Shaping a nanobody against a DUF6504 domain

This site asks a binder to do two kinds of chemistry at once: cover a largely nonpolar patch of helix and loop, and pair with a neighbouring strand rich in lysine and arginine. The target is a DUF6504 domain-containing protein from candidate-phyla bacteria, and the binder is a nanobody, numbered sequentially along its chain. All structures and effects here are computed, by comparing predicted interfaces, and none is measured.

Target: MDKKEKFVSESITPVTGTFDTGAMARGEPGLPAQFVWRETKYSVTKILDKWKESSPCKSGGKEKYVRKHWYKIETKSGEIMNIYFERKSLPRGQRKIRWWLYSIIEE

Starting nanobody: QVQLVESGGGSVQAGGSLRLSCAASGSISVVNIMGWYRQAPGKQRELVAAIGLGGTTTYADFVKGRFTISRDNAKNTVYLQMNSLKPEDTAVYYCKALIEIRGSEIEYYEYWGQGTQVTVSS

The two are predicted to dock like this:
């Protein structure tokens, strides 16, 4: 296996105005086309894969909730990154949103 | 800390027009996507229109060119111009905004307004 996964687990800052507005209006994450990590701006050129990570509901039913929305992306400069969207419910129906860089895949 | 204030609702006869406004105020760094949603009695809340910071718009299919969303970024305000109103448009209209709070550079918060009633009579 020639590929190496470098784990990062750090927050990233989406570039304002580059969110997928239509997806966000429908309640989906709205992957940003650009983001900043460690003072470097990255541009997303391809979504290579996406999936959802769910957790069992504590109520004892079969219901699950989506904890993370994962995206494997390729950047303009050639990096392959696993990033994810996290939404946390707050009191009174507010929701807090954050994007994370989980890992970089090096060849 | 952040507040959305809606205005412009009311009663109108079919074929009439209304203009809704929603202003965001408080400890705001950036107001990102803003949108209008509506809920009629016994129905689920549904998207009407949304507008991104750069002006990209999304409309629900039922709008059919009758409504226009716009925003004034200097005032952190979103508008919904509603023309050719039908009785089926009767609902409570809610403003929603995704807001980056000052000092919270990597986190965004969803806020909802309290809603404004739109009633369209035959």
């Amino acid at each position: 296996m020639d590929k190496k996964e470098k784990f990062v687990s750090e927050s990233i800052t989406p570039v304002t105005g580059t969110f997928d507005t239509g997806a966000m209006a429908r309640g989906e994450p709205g992957l940003p086309a650009q983001f900043v990590w460690r003072e470097t701006k990255y541009s997303v050129t391809k979504i290579l894969d996406k999936w959802k990570e769910s957790s069992p509901c504590k109520s004892g039913g079969k219901e699950k909730y989506v904890r993370k929305h994962w995206y494997k992306i390729e950047t303009k400069s050639g990096e392959i990154m696993n990033i994810y969207f996290e939404r946390k419910s707050l009191p009174r129906g507010q929701r807090k949103i954050r994007w994370w860089l989980y890992s970089i895949i090096e060849e | 800390q952040v507040q959305l204030v809606e205005s412009g609702g009311g009663s109108v006869q079919a074929g009439g027009s209304l203009r809704l406004s929603c202003a965001a105020s408080g400890s705001i760094s950036v107001v990102n996507i803003m949108g209008w949603y509506r809920q009629a009695p016994g129905k689920q809340r549904e998207l009407v229109a949304a507008i991104g910071l750069g002006g990209t718009t999304t409309y629900a299919d039922f709008v059919k060119g009758r409504f226009t969303i716009s925003r004034d970024n200097a005032k952190n305000t979103v508008y919904l111009q509603m023309n050719s109103l039908k009785p089926e448009d009767t609902a409570v209209y809610y403003c929603k905004a995704l807001i980056e709070i000052r000092g919270s550079e990597i986190e965004y918060y969803e806020y909802w307004g309290q809603g404004t009633q739109v009633t369209v009579s035959s």

At the outset, the binder's CDR1 and framework cover the target's Phe19, Thr21, Met24 and Ala25, while CDR3 makes backbone hydrogen bonds with the target's Arg95 and Ile97. Every substitution is made in the parent, the best binder so far, and the contacts given for it are with target residues.

The first variant has methionine in place of Ile33 in CDR1, tryptophan in place of Thr56 in CDR2, and glutamine and tryptophan in place of Ile106 and Tyr109 in CDR3. The old residues touch, respectively, the Thr21 to Ala25 helix, Thr21 faintly, Arg98, and Leu90 and Lys96. Predicted binding worsens sharply. No reliable pose emerges, so the blame cannot be assigned.

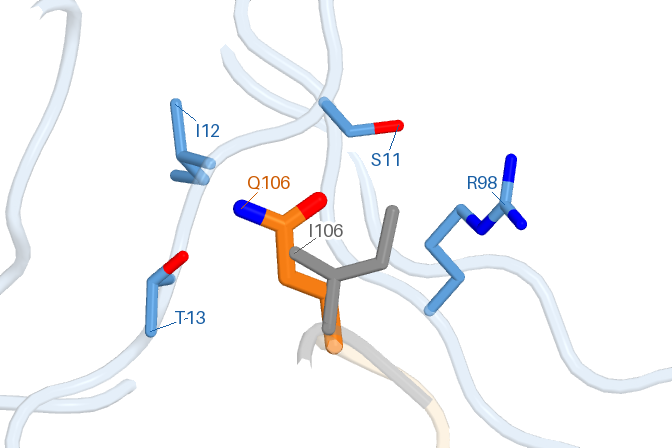
Glutamine in place of Ile106, overlaid on the parent's pose near Ser11, Thr13 and Arg98, with the old side chain gray, the new orange and target residues blue. Dashes in these pictures mark polar contacts in a single prediction; some don't hold up in repeat predictions, and the text doesn't count them.

Next come tyrosine in place of Gly54, a CDR2 residue without a steady partner, and valine in place of Ile106, which rests on Arg98. Computed affinity increases, and this becomes the parent. The tyrosine lies against Gly17 and the valine against Ser11. Covering an exposed glycine may help, but neither change is tested alone.

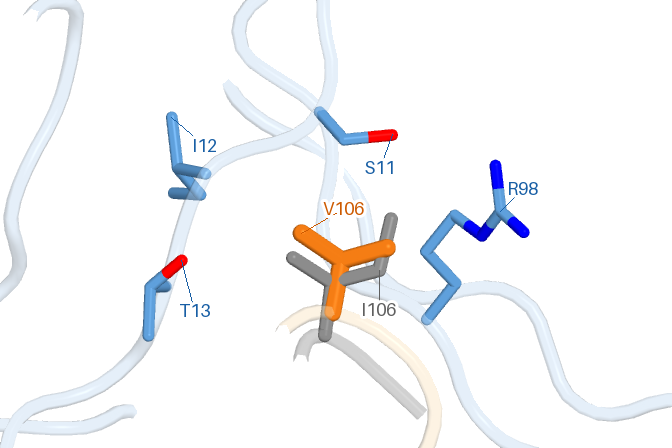
Valine in place of Ile106, with the target's Ser11, Thr13 and Arg98.

Carrying threonine in place of Glu105, a CDR3 residue that only grazes Thr13, the binder is improved in predicted binding, and the change stays. Position 105 now makes a backbone hydrogen bond to Thr13. Perhaps the short polar side chain lets the loop settle closer.

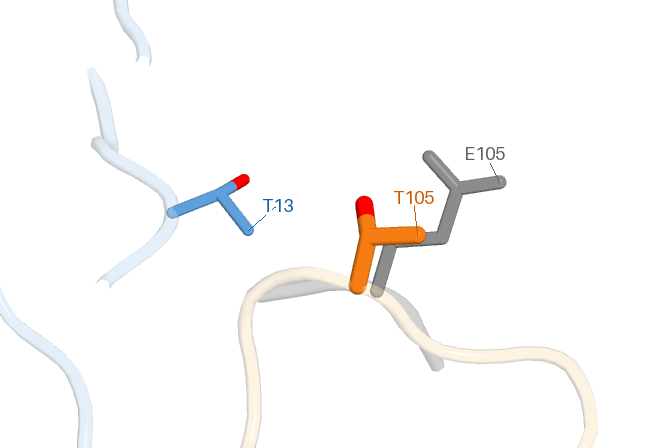
Threonine in place of Glu105, with the target's Thr13.

With isoleucine in place of Asn32, which sits on Phe19, and valine in place of Thr58, on Ala25, the prediction is a likely better binder, and both are kept. Each retains its partner, and nonpolar side chains presumably suit a phenyl ring and a methyl group better. CDR3 also shifts, gaining contacts with the target's Thr16 and losing the hydrogen bond to Thr13.

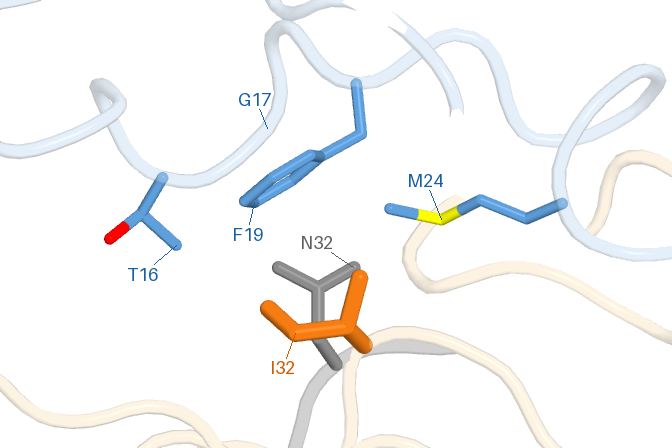
Isoleucine in place of Asn32, with the target's Phe19 and Met24.

Another variant puts histidine in place of Ile33, on Thr21, Met24 and Ala25, and arginine in place of Tyr109, on Leu90 and Lys96. Modelled binding worsens. Histidine keeps the same neighbours, while arginine holds Leu90, leaves Lys96 and hydrogen-bonds to Gln94. Either a polar ring on the greasy patch or a positive charge by the basic strand could be responsible.

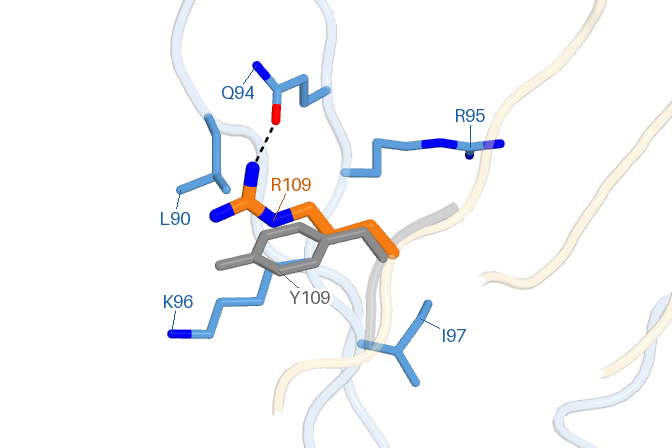
Arginine in place of Tyr109, with the target's Leu90, Gln94 and Lys96.

With arginine in place of Tyr54, which covers Gly17, computed affinity matches the parent's, and tyrosine stays. The arginine hardly reaches Gly17, so that contact seems to contribute little.

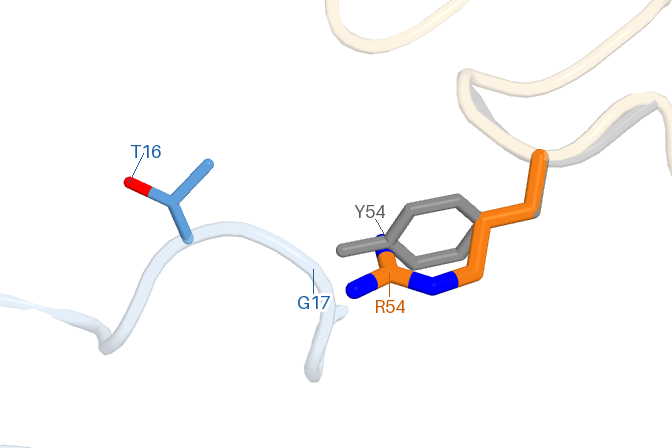
Arginine in place of Tyr54, with the target's Thr16 and Gly17.

Four substitutions follow together: phenylalanine in place of both Ile33 and Leu53, asparagine in place of Leu98, and glutamine in place of Glu110. In the parent, Ile33 lies on the helix, Leu53 brushes Thr16 and Gly17, Leu98 touches Met24, and Glu110 contacts Ile97, bonds to the Arg95 backbone and forms a salt bridge with Arg87. So altered, the binder is improved in predicted binding and becomes the parent.

Phe33 keeps the helix contacts and Phe53 settles on Thr16 and Gly17. Asn98 nearly lets go of Met24, which the binder's Ile32 now reaches, and Gln110 keeps the backbone bond without the salt bridge. Fuller nonpolar packing is a plausible reason, though the credit belongs to the set.

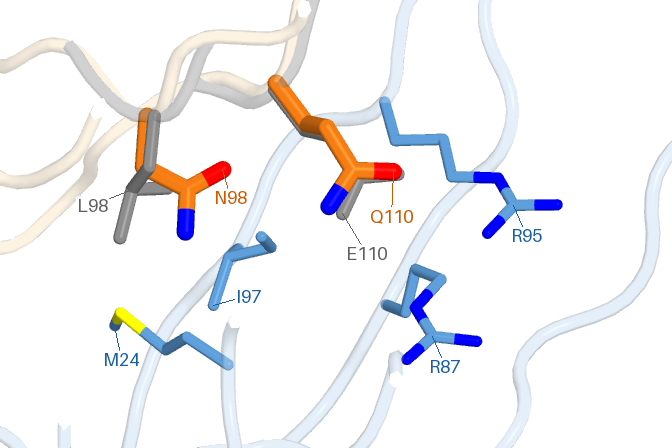
Glutamine in place of Glu110 and asparagine in place of Leu98, with the target's Met24, Arg87, Arg95 and Ile97.

Isoleucine in place of Val106, on Ser11, and glutamate in place of Gln110, on Arg95, give a binder likely on par with the parent, which stands. Isoleucine additionally reaches Arg98, and glutamate forms a salt bridge with Arg95. If that ion pair is exposed, it may barely repay the cost of shedding water.

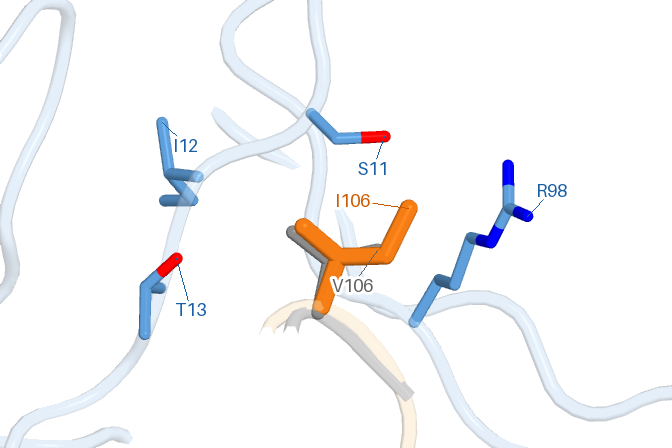
Isoleucine in place of Val106, with the target's Ser11 and Arg98.

Isoleucine in place of Val106 is then paired with phenylalanine in place of Tyr108. Besides its backbone bond to Ile97, this CDR3 tyrosine nestles against Phe19, Met24 and Ile97 and hydrogen-bonds to Trp99. Predicted binding worsens. Isoleucine stays on Ser11, while phenylalanine gains Pro14 but loses Met24 and the Trp99 bond. Since the isoleucine was just tolerated, the missing hydroxyl is the likelier cause.

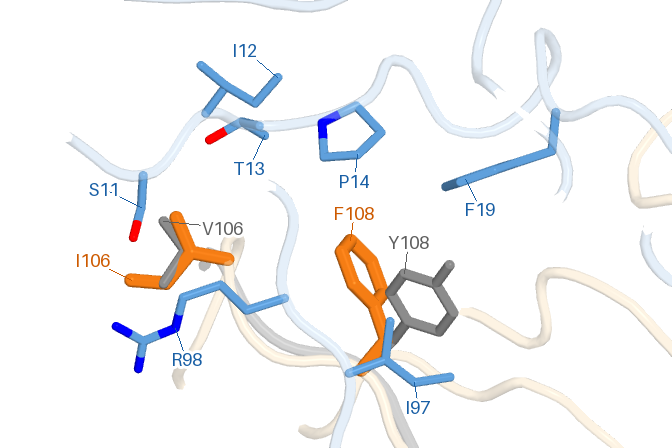
Phenylalanine in place of Tyr108 and isoleucine in place of Val106, with the target's Ser11, Pro14, Phe19 and Ile97.

Phenylalanine in place of Tyr108 returns, with phenylalanine in place of Val58 (on Thr21 and Ala25), proline in place of Val106 (on Ser11) and glutamate in place of Gln110 (on Arg95). Computed affinity matches the parent's, and nothing is adopted. The Trp99 bond is again missing, but Phe58 adds Gly22, Pro106 moves to Thr13, and Glu110 pairs with Arg87. These contacts may offset the loss.

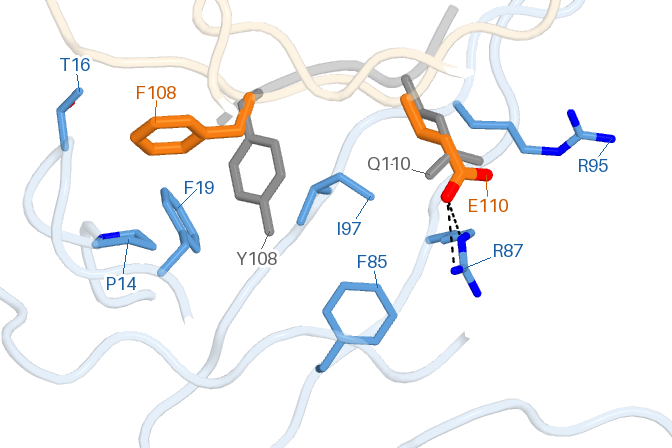
Phenylalanine in place of Tyr108 and glutamate in place of Gln110, with the target's Pro14, Phe19, Arg87 and Ile97.

Carrying only glycine in place of Tyr108, whose ring sits among Phe19, Met24 and Ile97, the binder is impaired in predicted binding. Just the backbone bond to Ile97 survives there, suggesting that strand pairing cannot make up for the missing side chain.

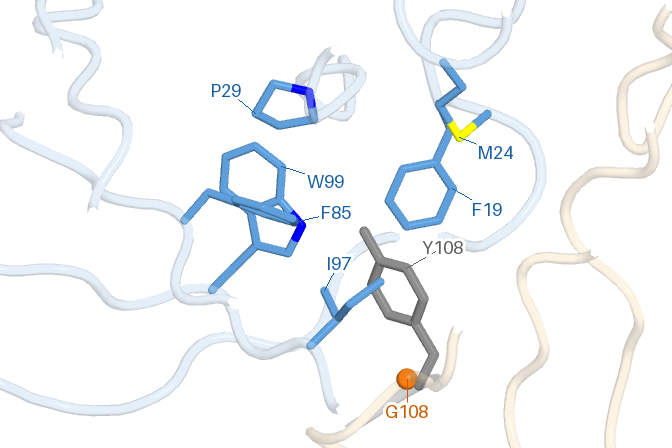
Glycine in place of Tyr108, with the target's Phe19, Met24, Ile97 and Trp99.

Threonine in place of Val106, on Ser11, is likely on par with the parent, so valine stays. The similarly shaped threonine keeps that contact, and the position appears to tolerate polarity.

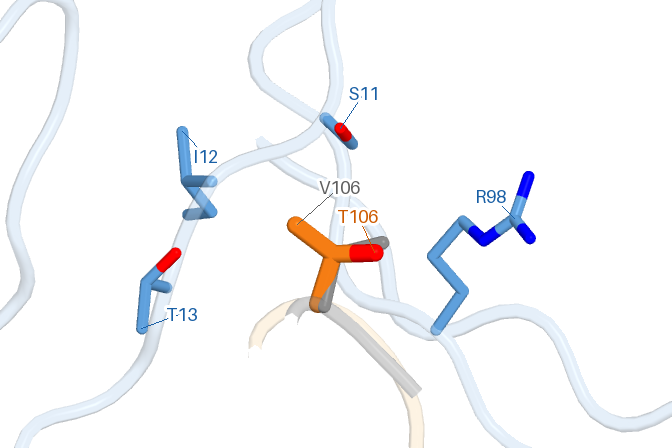
Threonine in place of Val106, with the target's Ser11 and Arg98.

In CDR1, leucine goes in place of Ile32, on Phe19 and Met24, and isoleucine in place of Phe33, on Thr21, Met24 and Ala25. Modelled binding worsens. Ile33 keeps those partners, but Met24 slips away from both Leu32 and the binder's Tyr108. All these side chains are hydrophobic, so shape and volume probably make the difference.

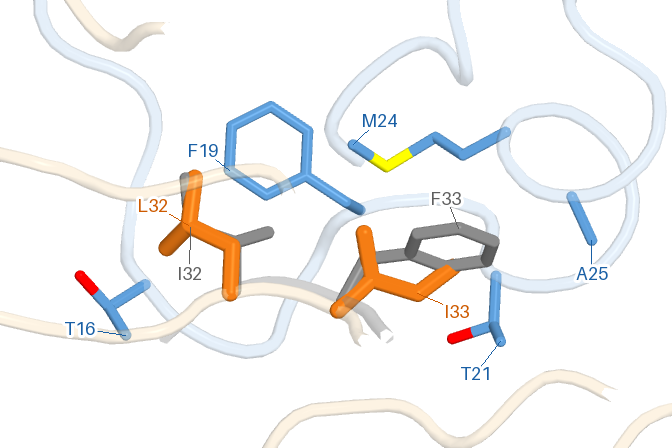
Isoleucine in place of Phe33 and leucine in place of Ile32, with the target's Phe19, Thr21, Met24 and Ala25.

With phenylalanine in place of Tyr108, the partner of Trp99, and glutamine in place of Tyr111, which leans on Gln94, computed affinity decreases. The glutamine keeps that contact and adds a hydrogen bond, while position 108 again loses Trp99 and Met24. That recurring loss is the natural suspect, although removing the ring at 111 may contribute.

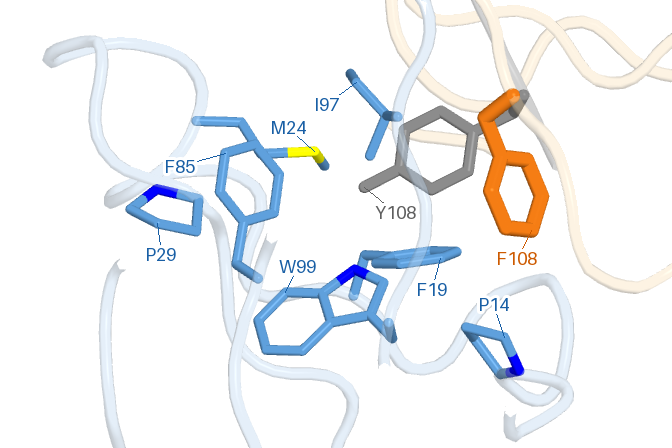
Phenylalanine in place of Tyr108, with the target's Pro14, Phe19, Met24 and Trp99.

Carrying valine in place of Thr105, which in this parent again makes the backbone bond to Thr13, the binder is severely impaired in predicted binding. Valine finds no steady partner, and the binder's Val106 and Glu107 lose the target's Ser11 and Arg98. As the swap only trades a hydroxyl for a methyl, the hydroxyl probably helps hold this stretch of CDR3 in position.

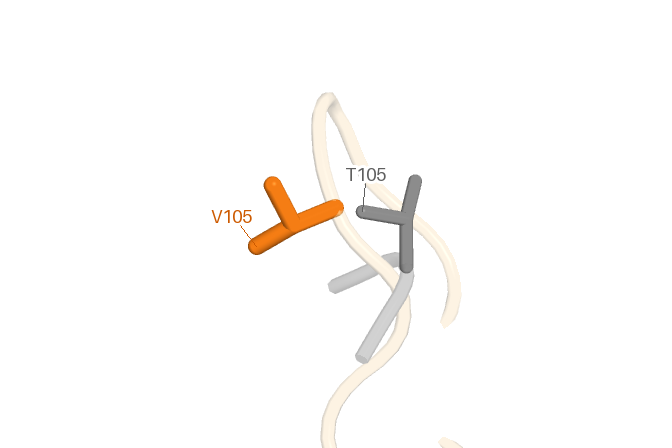
Valine in place of Thr105, with no target residue near enough to be drawn.

Arginine in place of Glu107, which forms salt bridges with Lys96 and Arg98, comes with leucine in place of Tyr108, on Phe19, Met24, Ile97 and Trp99. The prediction is a far poorer binder. Both bridges vanish, the arginine faces the like charge of Arg98, and leucine retains only Ile97. Repulsion and lost packing probably compound each other.

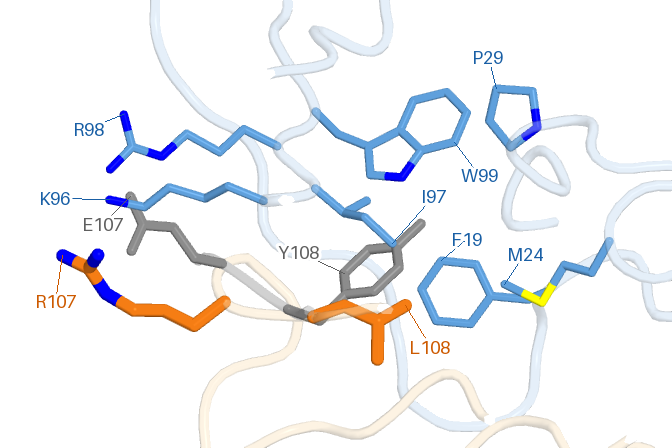
Leucine in place of Tyr108 and arginine in place of Glu107, with the target's Phe19, Lys96, Ile97 and Arg98.

A further variant has serine in place of Val30, on Thr16, and glutamine in place of Gly52, which barely meets Thr21. Predicted binding worsens. Serine almost loses Thr16, while glutamine hydrogen-bonds to Thr21 and the backbone of Gly17, Thr18 and Phe19. Yet the binder's Phe53 leaves Gly17 and its Val58 leaves Ala25, so the larger residue may wedge CDR2 away.

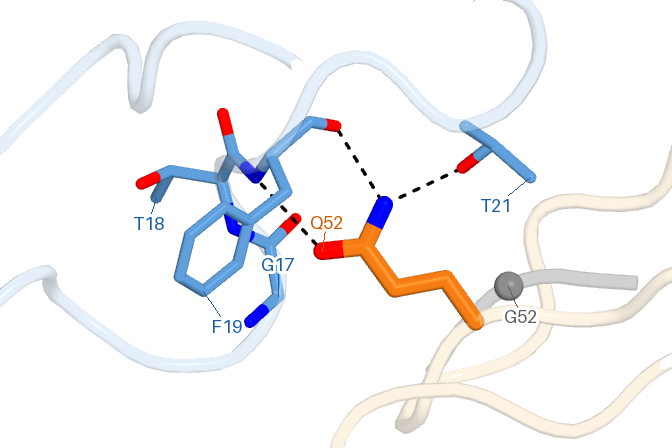
Glutamine in place of Gly52, with the target's Gly17, Thr18, Phe19 and Thr21.

The best design overall is thus the parent carrying Ile32, Phe33, Phe53, Tyr54, Val58, Asn98, Thr105, Val106 and Gln110. Its interface is confidently modelled, and it is predicted to bind far better than the start.

Final nanobody: QVQLVESGGGSVQAGGSLRLSCAASGSISVVIFMGWYRQAPGKQRELVAAIGFYGTTVYADFVKGRFTISRDNAKNTVYLQMNSLKPEDTAVYYCKANIEIRGSTVEYYQYWGQGTQVTVSS

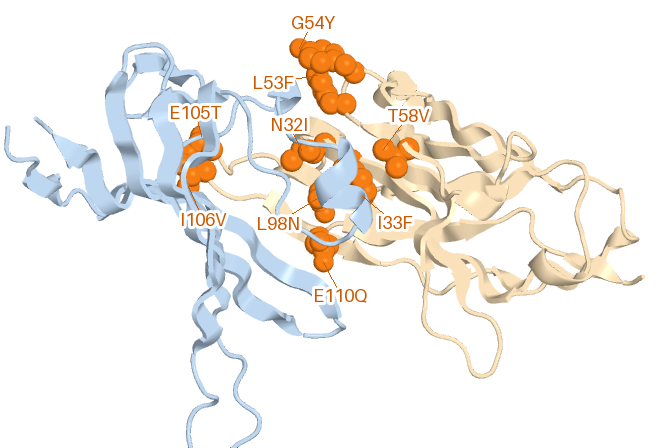
The final complex, with the target pale blue, the binder pale orange and side chains that differ from the start as orange spheres.

The predictions favor well-fitted nonpolar cover from the target's Thr16 to Ala25, supplied by the binder's Ile32, Phe33, Phe53 and Val58, though these were only tested in combinations. In CDR3 they favor backbone pairing with the target's Arg95 and Ile97, threonine at 105, glutamate at 107 facing the target's Lys96 and Arg98, and tyrosine at 108 for both its ring and its hydroxyl. Binder positions 54, 106 and 110 look more forgiving. The things to avoid appear to be positive charge beside the basic strand, valine at 105, loss of the ring at 108 and, less certainly, bulk at 52, where new hydrogen bonds come alongside lost packing.